Side-chain substitutions in a minibinder designed against PAI 1

The target is protease synthase and sporulation negative regulatory protein PAI 1, from Mycobacteriales: MERQLTLEVRPADATRLDELADVAARTFPLACPPSCTPDDVAAFIAGNLTPDRFADYLGDPDRTVFTAIEDDRILGYAMLIAGVPDDPDVAAAVTARPAVELSKMYVLPDAHGAGASAALMSATLQHAASTAAASTWLGVNQKNVRAQRFYRKHGFEVTGTKTFRVGAHLEEDYVMVRPV

The starting binder has 63 residues: MRELTPEQLEVVREAYRFAKSIPGIDDESLPFAVYQRALFYLGDEFDEDGIEDLFEEVLEYLR

The two are predicted to dock like this:
């Protein structure tokens, strides 16, 4: 099997949490809205994107983490969460249920053009189908036009809005939904 | 390709300062980080063609 010549998507490996957390720390700032300060970014990484926190995520039966790997290097990851949170805005926007949240999808900046985002999306959609979900949904910052185009290309449509907190600031997101 | 206004260029400069502060940022990643950061400020100011051209303007700025 010639694994080193192709991009692969695999479930996250619990023995590679330091690398996964490093990828998360390098990619999260890129999605931060203009209101985020470096201190806000550092606090979010320290609280949510550490190896110990990823160990918790991998152990959570409602979470699934995929990694995109090429030449034995993690290029990016996606995190999926079964369900719809109690947020009334999300509940109103995500009506086709059961639903799976695409909570995170991040790719290293130097890996753009390798197809990692599309491969992670394909794994996301295959996972949703395997769990008998009716839809996949996500939140995306209203100013992140490039990400919105990517999601729309893959069949997501805006169905509502919600807020998202980073640091002391609330940001406005679109809620986008794709039928499975 | 559209030229950036002085105000838009200042947004790119601020995006550069922010991107340089990202842990582990390297020369290969920096243009993409500056571009993604600038879109939060400038995304509403461009149509779809302008958004695609912004990356080339960031590369020019970083030259």
């Amino acid at each position: 099997m010639e694994r080193q010549l192709t991009l692969e998507v695999r479930p996250a490996d619990a023995t590679r949490l330091d690398e996964l957390a490093d990828v998360a720390a390098r990619t999260f700032p890129l999605a931060c809205p203009p209101s985020c300060t470096p201190d806000d970014v550092a606090a979010f990484i320290a609280g949510n994107l550490t190896p110990d926190r990823f160990a918790d995520y991998l152990g959570d039966p409602d979470r699934t983490v995929f990694t995109a790997i090429e030449d034995d290097r993690i290029l990016g990851y996606a995190m999926l969460i079964a369900g719809v949170p109690d947020d009334p805005d999300v509940a109103a926007a995500v009506t086709a249920r059961p639903a799976v949240e695409l909570s995170k999808m991040y790719v290293l900046p130097d890996a753009h053009g390798a197809g990692a985002s599309a491969a992670l999306m394909s794994a996301t959609l295959q996972h949703a189908a395997s769990t008998a979900a009716a839809s996949t949904w996500l939140g995306v910052n209203q100013k992140n036009v490039r990400a919105q185009r990517f999601y729309r290309k893959h069949g997501f449509e805006v169905t509502g809005t919600k807020t998202f907190r980073v640091g002391a600031h609330l940001e406005e997101d679109y809620v986008m939904v794709r039928p499975v | 390709m559209r030229e950036l206004t002085p105000e838009q260029l200042e947004v790119v400069r601020e995006a550069y300062r922010f991107a340089k502060s990202i842990p582990g940022i390297d020369d290969e990643s920096l243009p993409f980080a500056v571009y993604q950061r600038a879109l939060f400020y400038l995304g509403d100011e461009f149509d779809e063609d302008g958004i695609e051209d912004l990356f080339e303007e960031v590369l020019e700025y970083l030259r």

The site centres on a largely nonpolar stretch of the target, P29 to P34, with P38 and V41 nearby. Target R26 and P109 form one flank, while K143, N144, V145, R146 and R149 form another that is rich in positive charge. All structures and binding outcomes here come from computation, not experiment.

1. The first candidate carries S29N/Y35Q/D47P/E48R, spanning binder helix 2, the following loop and helix 3. The starting design has no reliable placement on the target, so the old residues have no assignable contacts. Computed binding goes down. The candidate's placement is also uncertain, leaving the decline unexplained, and the start remains the current lead.

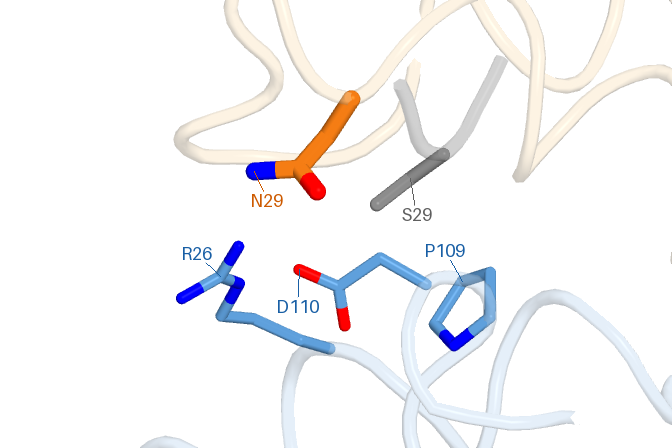
S29N is shown near target R26, P109 and D110, with the old side chain gray, the new one orange and target residues blue. Each close-up shows one of several predicted models, with close polar atoms joined by dashes; the text goes by what most predictions agree on, which may be fewer bonds.

2. A33I enlarges an alanine in binder helix 2 whose contacts are likewise unknown. This candidate comes out ahead in the prediction and becomes the current lead. The binder now takes a defined position, with I33 against target P29 and L30. The branched hydrocarbon probably provides a nonpolar anchor that alanine is too short to supply.

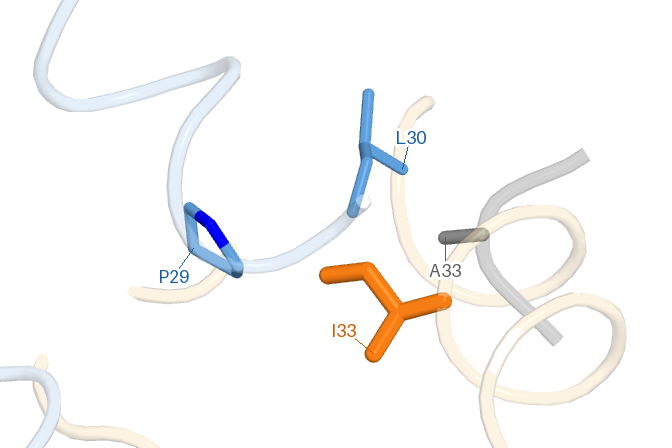
A33I is shown with target P29 and L30.

3. F40M replaces a helix 2 ring that rests against target C32, P33, P34, K143 and N144. The candidate falls behind in the prediction and cannot be placed reliably. With these neighbouring residues, a flexible methionine may bridge the two target segments less well than a rigid ring.

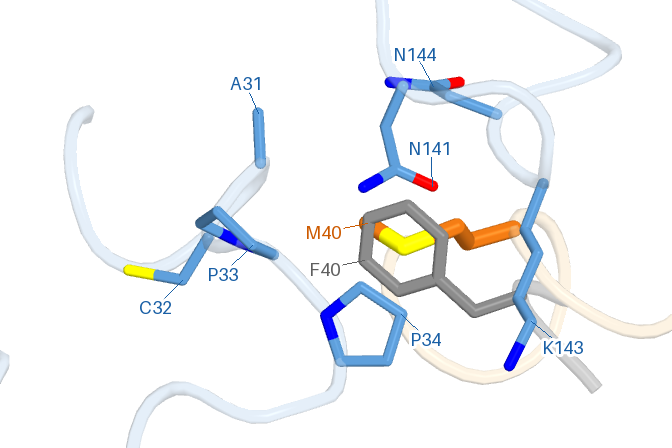
F40M is shown with target A31 to P34, K143 and N144.

4. I22M/F40E/G43V/I51M changes the same ring and three other positions. Binder I22, in a loop, touches target P38, while G43 grazes target V145 and I51 grazes target V145 and R149. Computed binding drops sharply, and no dependable arrangement remains. Putting a carboxylate against the target's prolines is a plausible cost, although the four effects cannot be separated.

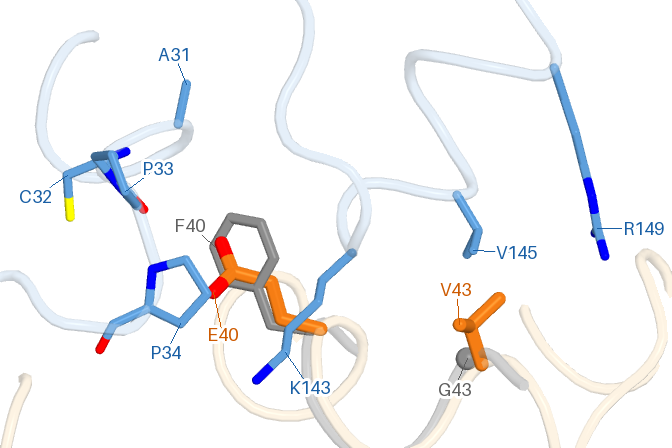
F40E and G43V are laid onto the earlier design's pose, near target P33, P34, K143, V145 and R149.

5. R37Y replaces a helix 2 arginine that lies against target P34 and hydrogen-bonds to the backbone of target P34 and C36. The prediction puts this candidate far behind, with its position unresolved. Tyrosine probably cannot reproduce the reach and multiple hydrogen-bond donors of arginine.

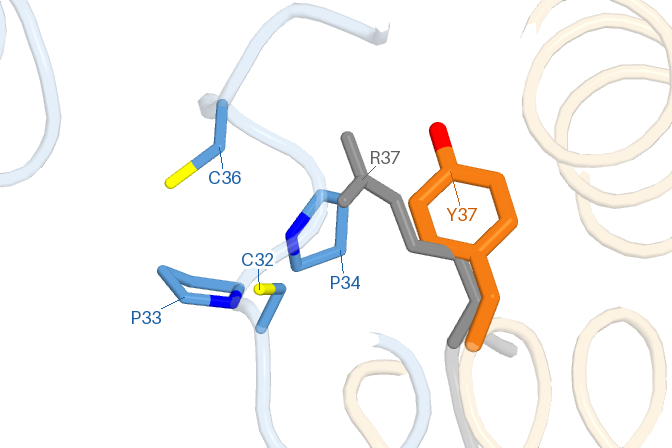
R37Y is shown with target C32, P33, P34 and C36.

6. In I22L/Q36H/L39I/E48Q, the outgoing I22 touches target P38, Q36 touches target L30, and L39 touches target V145 and R146. Binder E48 only just reaches target R149. Computed binding goes down, and the placement becomes uncertain. Altered branching at positions 22 and 39 could disturb the fit, but no single substitution can be blamed.

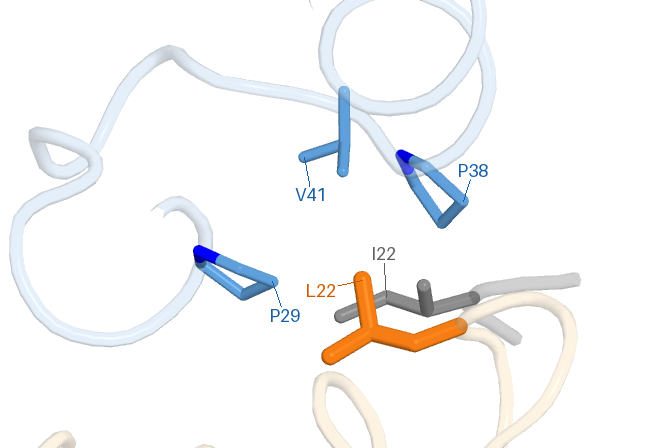
I22L is shown with target P29, P38 and V41.

7. Q36S shortens the helix 2 glutamine that contacts target L30. Computed binding is essentially unchanged, and the current lead keeps glutamine. Serine still touches target L30 and adds a hydrogen bond to its backbone, while binder I22 gains target V41. Losses elsewhere, including a hydrogen bond from binder Y41 to the backbone of target P34, may offset these gains.

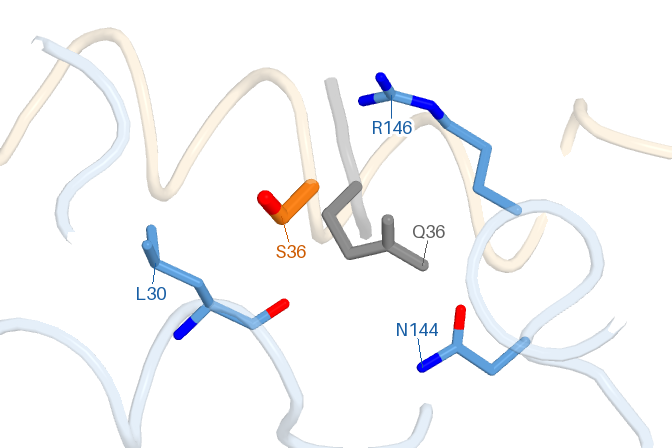
Q36S is shown with target L30, N144 and R146.

8. F40T puts a small polar residue in place of the ring between target C32 to P34 and target K143 and N144. The candidate comes out far behind in the prediction, without a trustworthy placement. Threonine is probably too short and too polar to fill this space.

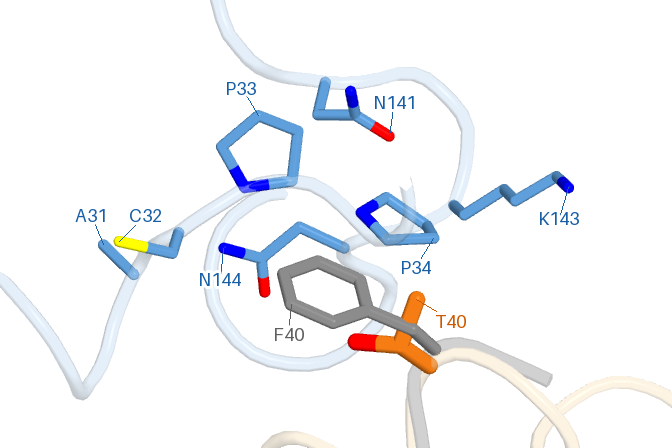
F40T is shown with target A31 to P34, N141, K143 and N144.

9. R37L exchanges the arginine bonded to the backbone of target P34 and C36 for a hydrocarbon side chain. Computed binding falls steeply, and the binder's position is no longer defined. Together with R37Y, this suggests that nonpolar bulk cannot stand in for arginine's hydrogen bonds.

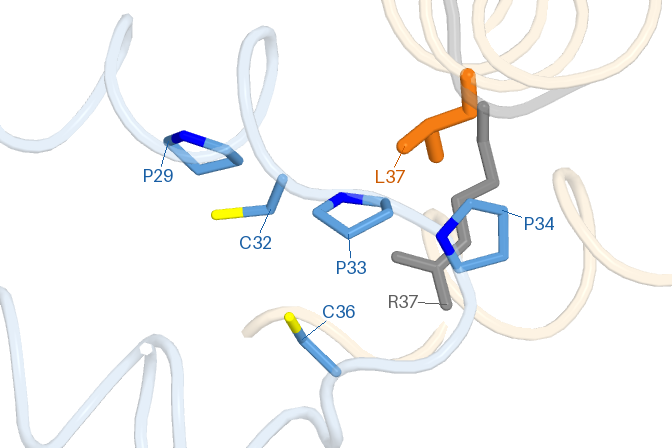
R37L is shown with target P29, C32, P33, P34 and C36.

10. S29M lengthens a helix 2 serine that makes only glancing contact with target R26, L30 and P109. Computed binding goes up by a large margin, and S29M joins A33I in the current lead. Methionine settles against all three residues, probably filling a nonpolar space that serine leaves open. Binder I22 also gains target V41, although binder I33 and Q36 lose target L30 and binder F18 loses target C32.

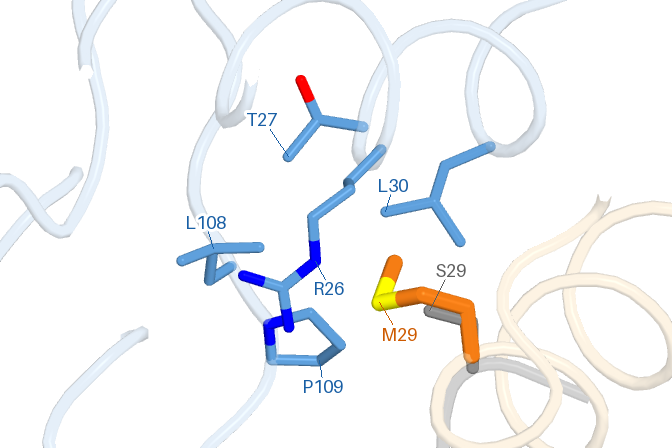
S29M is shown with target R26, T27, L30, L108 and P109.

11. M29K/Y35R/F40Y/E48A alters that methionine and the ring at position 40. It also replaces binder Y35, which lies against target R146, and E48, which now forms a salt bridge with target R149. This candidate lands far behind in the prediction and has no reliable placement. Added positive charge near target R26 and R146 and the missing salt bridge could all contribute, but none is tested alone here.

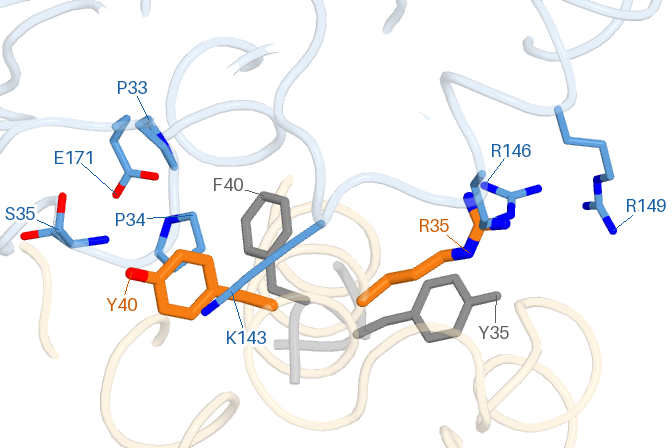
F40Y and Y35R are laid onto the earlier design's pose, near target P33, P34, K143, R146 and R149.

12. F18W/Y35W/Q36E/F40M changes helices 1 and 2. Binder F18 touches target T37, P38 and V41, Y35 touches target R146, Q36 now hydrogen-bonds to target N144, and F40 still bridges its two target segments. The candidate comes out ahead in the prediction, and all four substitutions enter the current lead. W18 contacts target C32, P38 and V41, and hydrogen-bonds to the backbone of target C36, which a phenyl ring cannot do. W35 stays against target R146, while E36 forms a salt bridge with that arginine and touches target L30. M40 meets target A31, K143 and N144. Elsewhere, binder I33 regains target L30 and R37 loses its bond to target C36. Since F40M alone lowers computed binding in candidate 3, the changed surroundings may accommodate methionine or outweigh its cost.

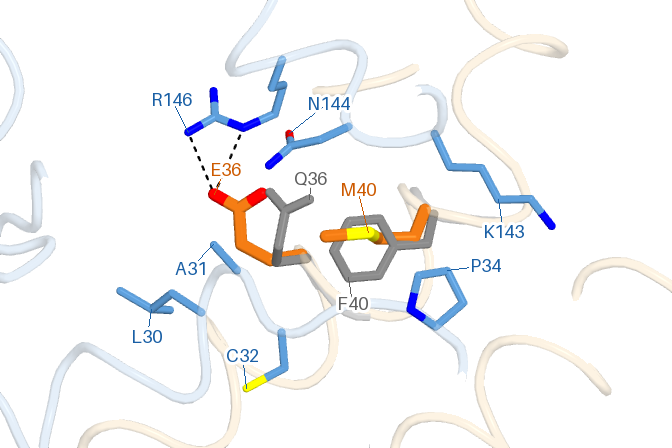
F40M and Q36E are shown with target L30, A31, K143, N144 and R146.

13. S21N changes a helix 1 serine that touches target P38. The prediction is about level, and the substitution is not kept. Asparagine makes the same contact, suggesting that either small polar residue serves here.

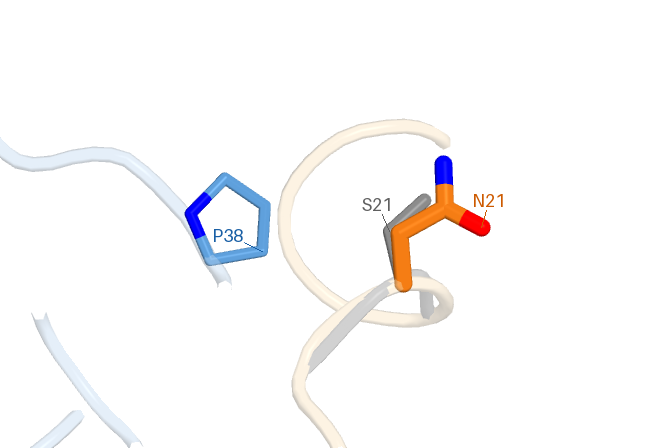
S21N is shown with target P38.

14. F32Y adds a hydroxyl to a helix 2 ring lying against target P109. Computed binding holds steady, so phenylalanine stays. Tyrosine preserves the contact between ring and proline, and its hydroxyl apparently finds no partner on the target.

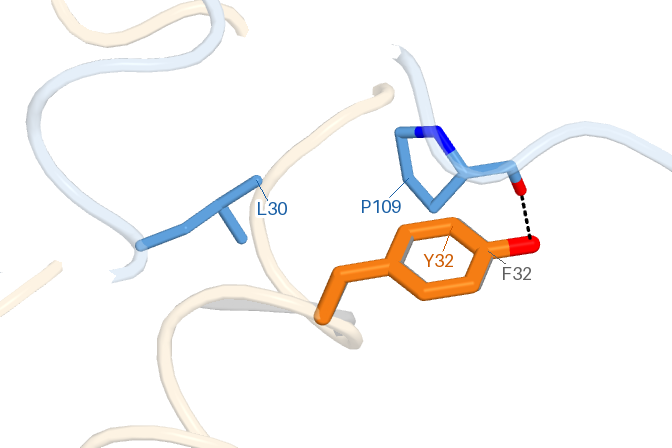
F32Y is shown with target L30 and P109.

15. D26Y replaces a binder loop aspartate that forms a salt bridge with target R26. The candidate roughly ties with the current lead in the prediction and is set aside. Tyrosine lies against target A25 and R26 and hydrogen-bonds to target D22. Binder E28 takes over the salt bridge, so the changes may simply balance.

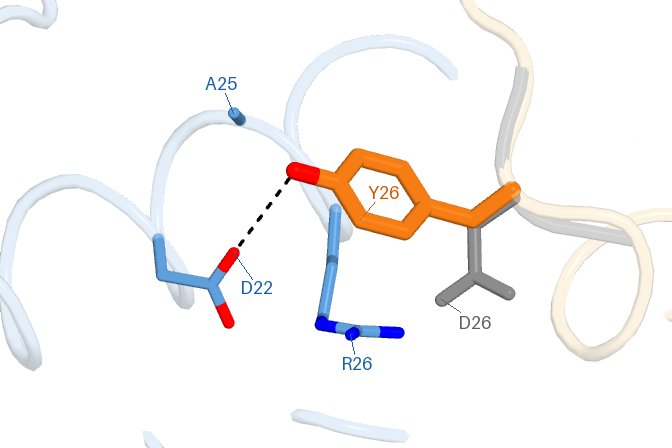
D26Y is shown with target D22, A25 and R26.

16. W35K puts lysine in place of the helix 2 tryptophan resting on target R146. Computed binding stays about the same, and tryptophan is retained. The lysine sits close to that arginine's like charge, which would be expected to carry a cost. A new salt bridge from binder E28 to target R26 may compensate, but the contacts do not fully explain the tolerance.

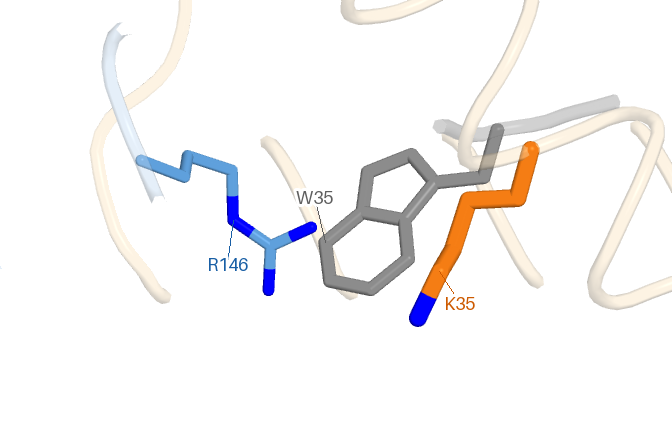
W35K is shown with target R146.

17. I33V/R37I/E48D/I51V shortens four side chains in helices 2 and 3. Binder I33 touches target P29 and L30, and R37 now hydrogen-bonds to the backbone of target P33 and P34. Binder E48 grazes target R149, and I51 touches target R146. Computed binding goes down sharply. I37 touches target P33 and P34 without hydrogen bonds, V33 loses target L30, and V51 makes only marginal contact. A salt bridge from D48 to target R149 does not make up the difference. The lost backbone bonds are a likely cause, given the other substitutions at position 37, though reduced packing may contribute.

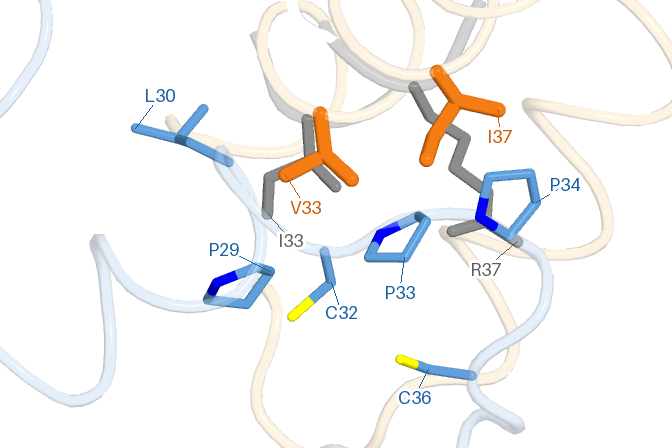
R37I and I33V are shown with target P29, L30, P33, P34 and C36.

The best design overall is candidate 12, which carries F18W/S29M/A33I/Y35W/Q36E/F40M. It comes out far ahead of the start in the prediction, and its interface is modelled with confidence.

Its sequence is: MRELTPEQLEVVREAYRWAKSIPGIDDEMLPFIVWERALMYLGDEFDEDGIEDLFEEVLEYLR

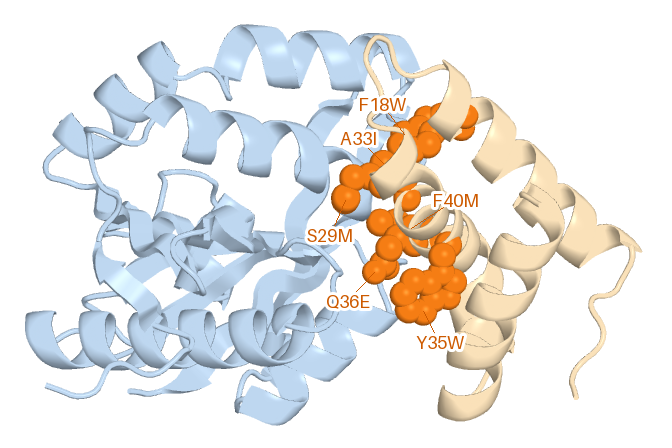
The final complex is shown with the target pale blue, the binder pale orange and the side chains that differ from the start as orange spheres.

The predictions favor an interface carried by binder helix 2. Positions 29 and 33 call for nonpolar side chains with enough reach: methionine against target R26, L30 and P109, and isoleucine against target P29 and L30. Each raises computed binding as a single substitution. Position 37 favors arginine, apparently for its hydrogen bonds to the target backbone around P34. Position 40 favors a large nonpolar residue, either phenylalanine or, in the final combination, methionine. Binder W18 beside the target C36 backbone and E36 beside target R146 also suit the site, although their support comes only from a grouped change.

Binder positions 21, 26, 32 and 35 tolerate the single substitutions tried, with no predicted gain. The predictions argue against replacing binder R37, putting a small polar or acidic residue at position 40, or expecting an added hydrogen bond or salt bridge to make up for lost contacts at the centre of the site.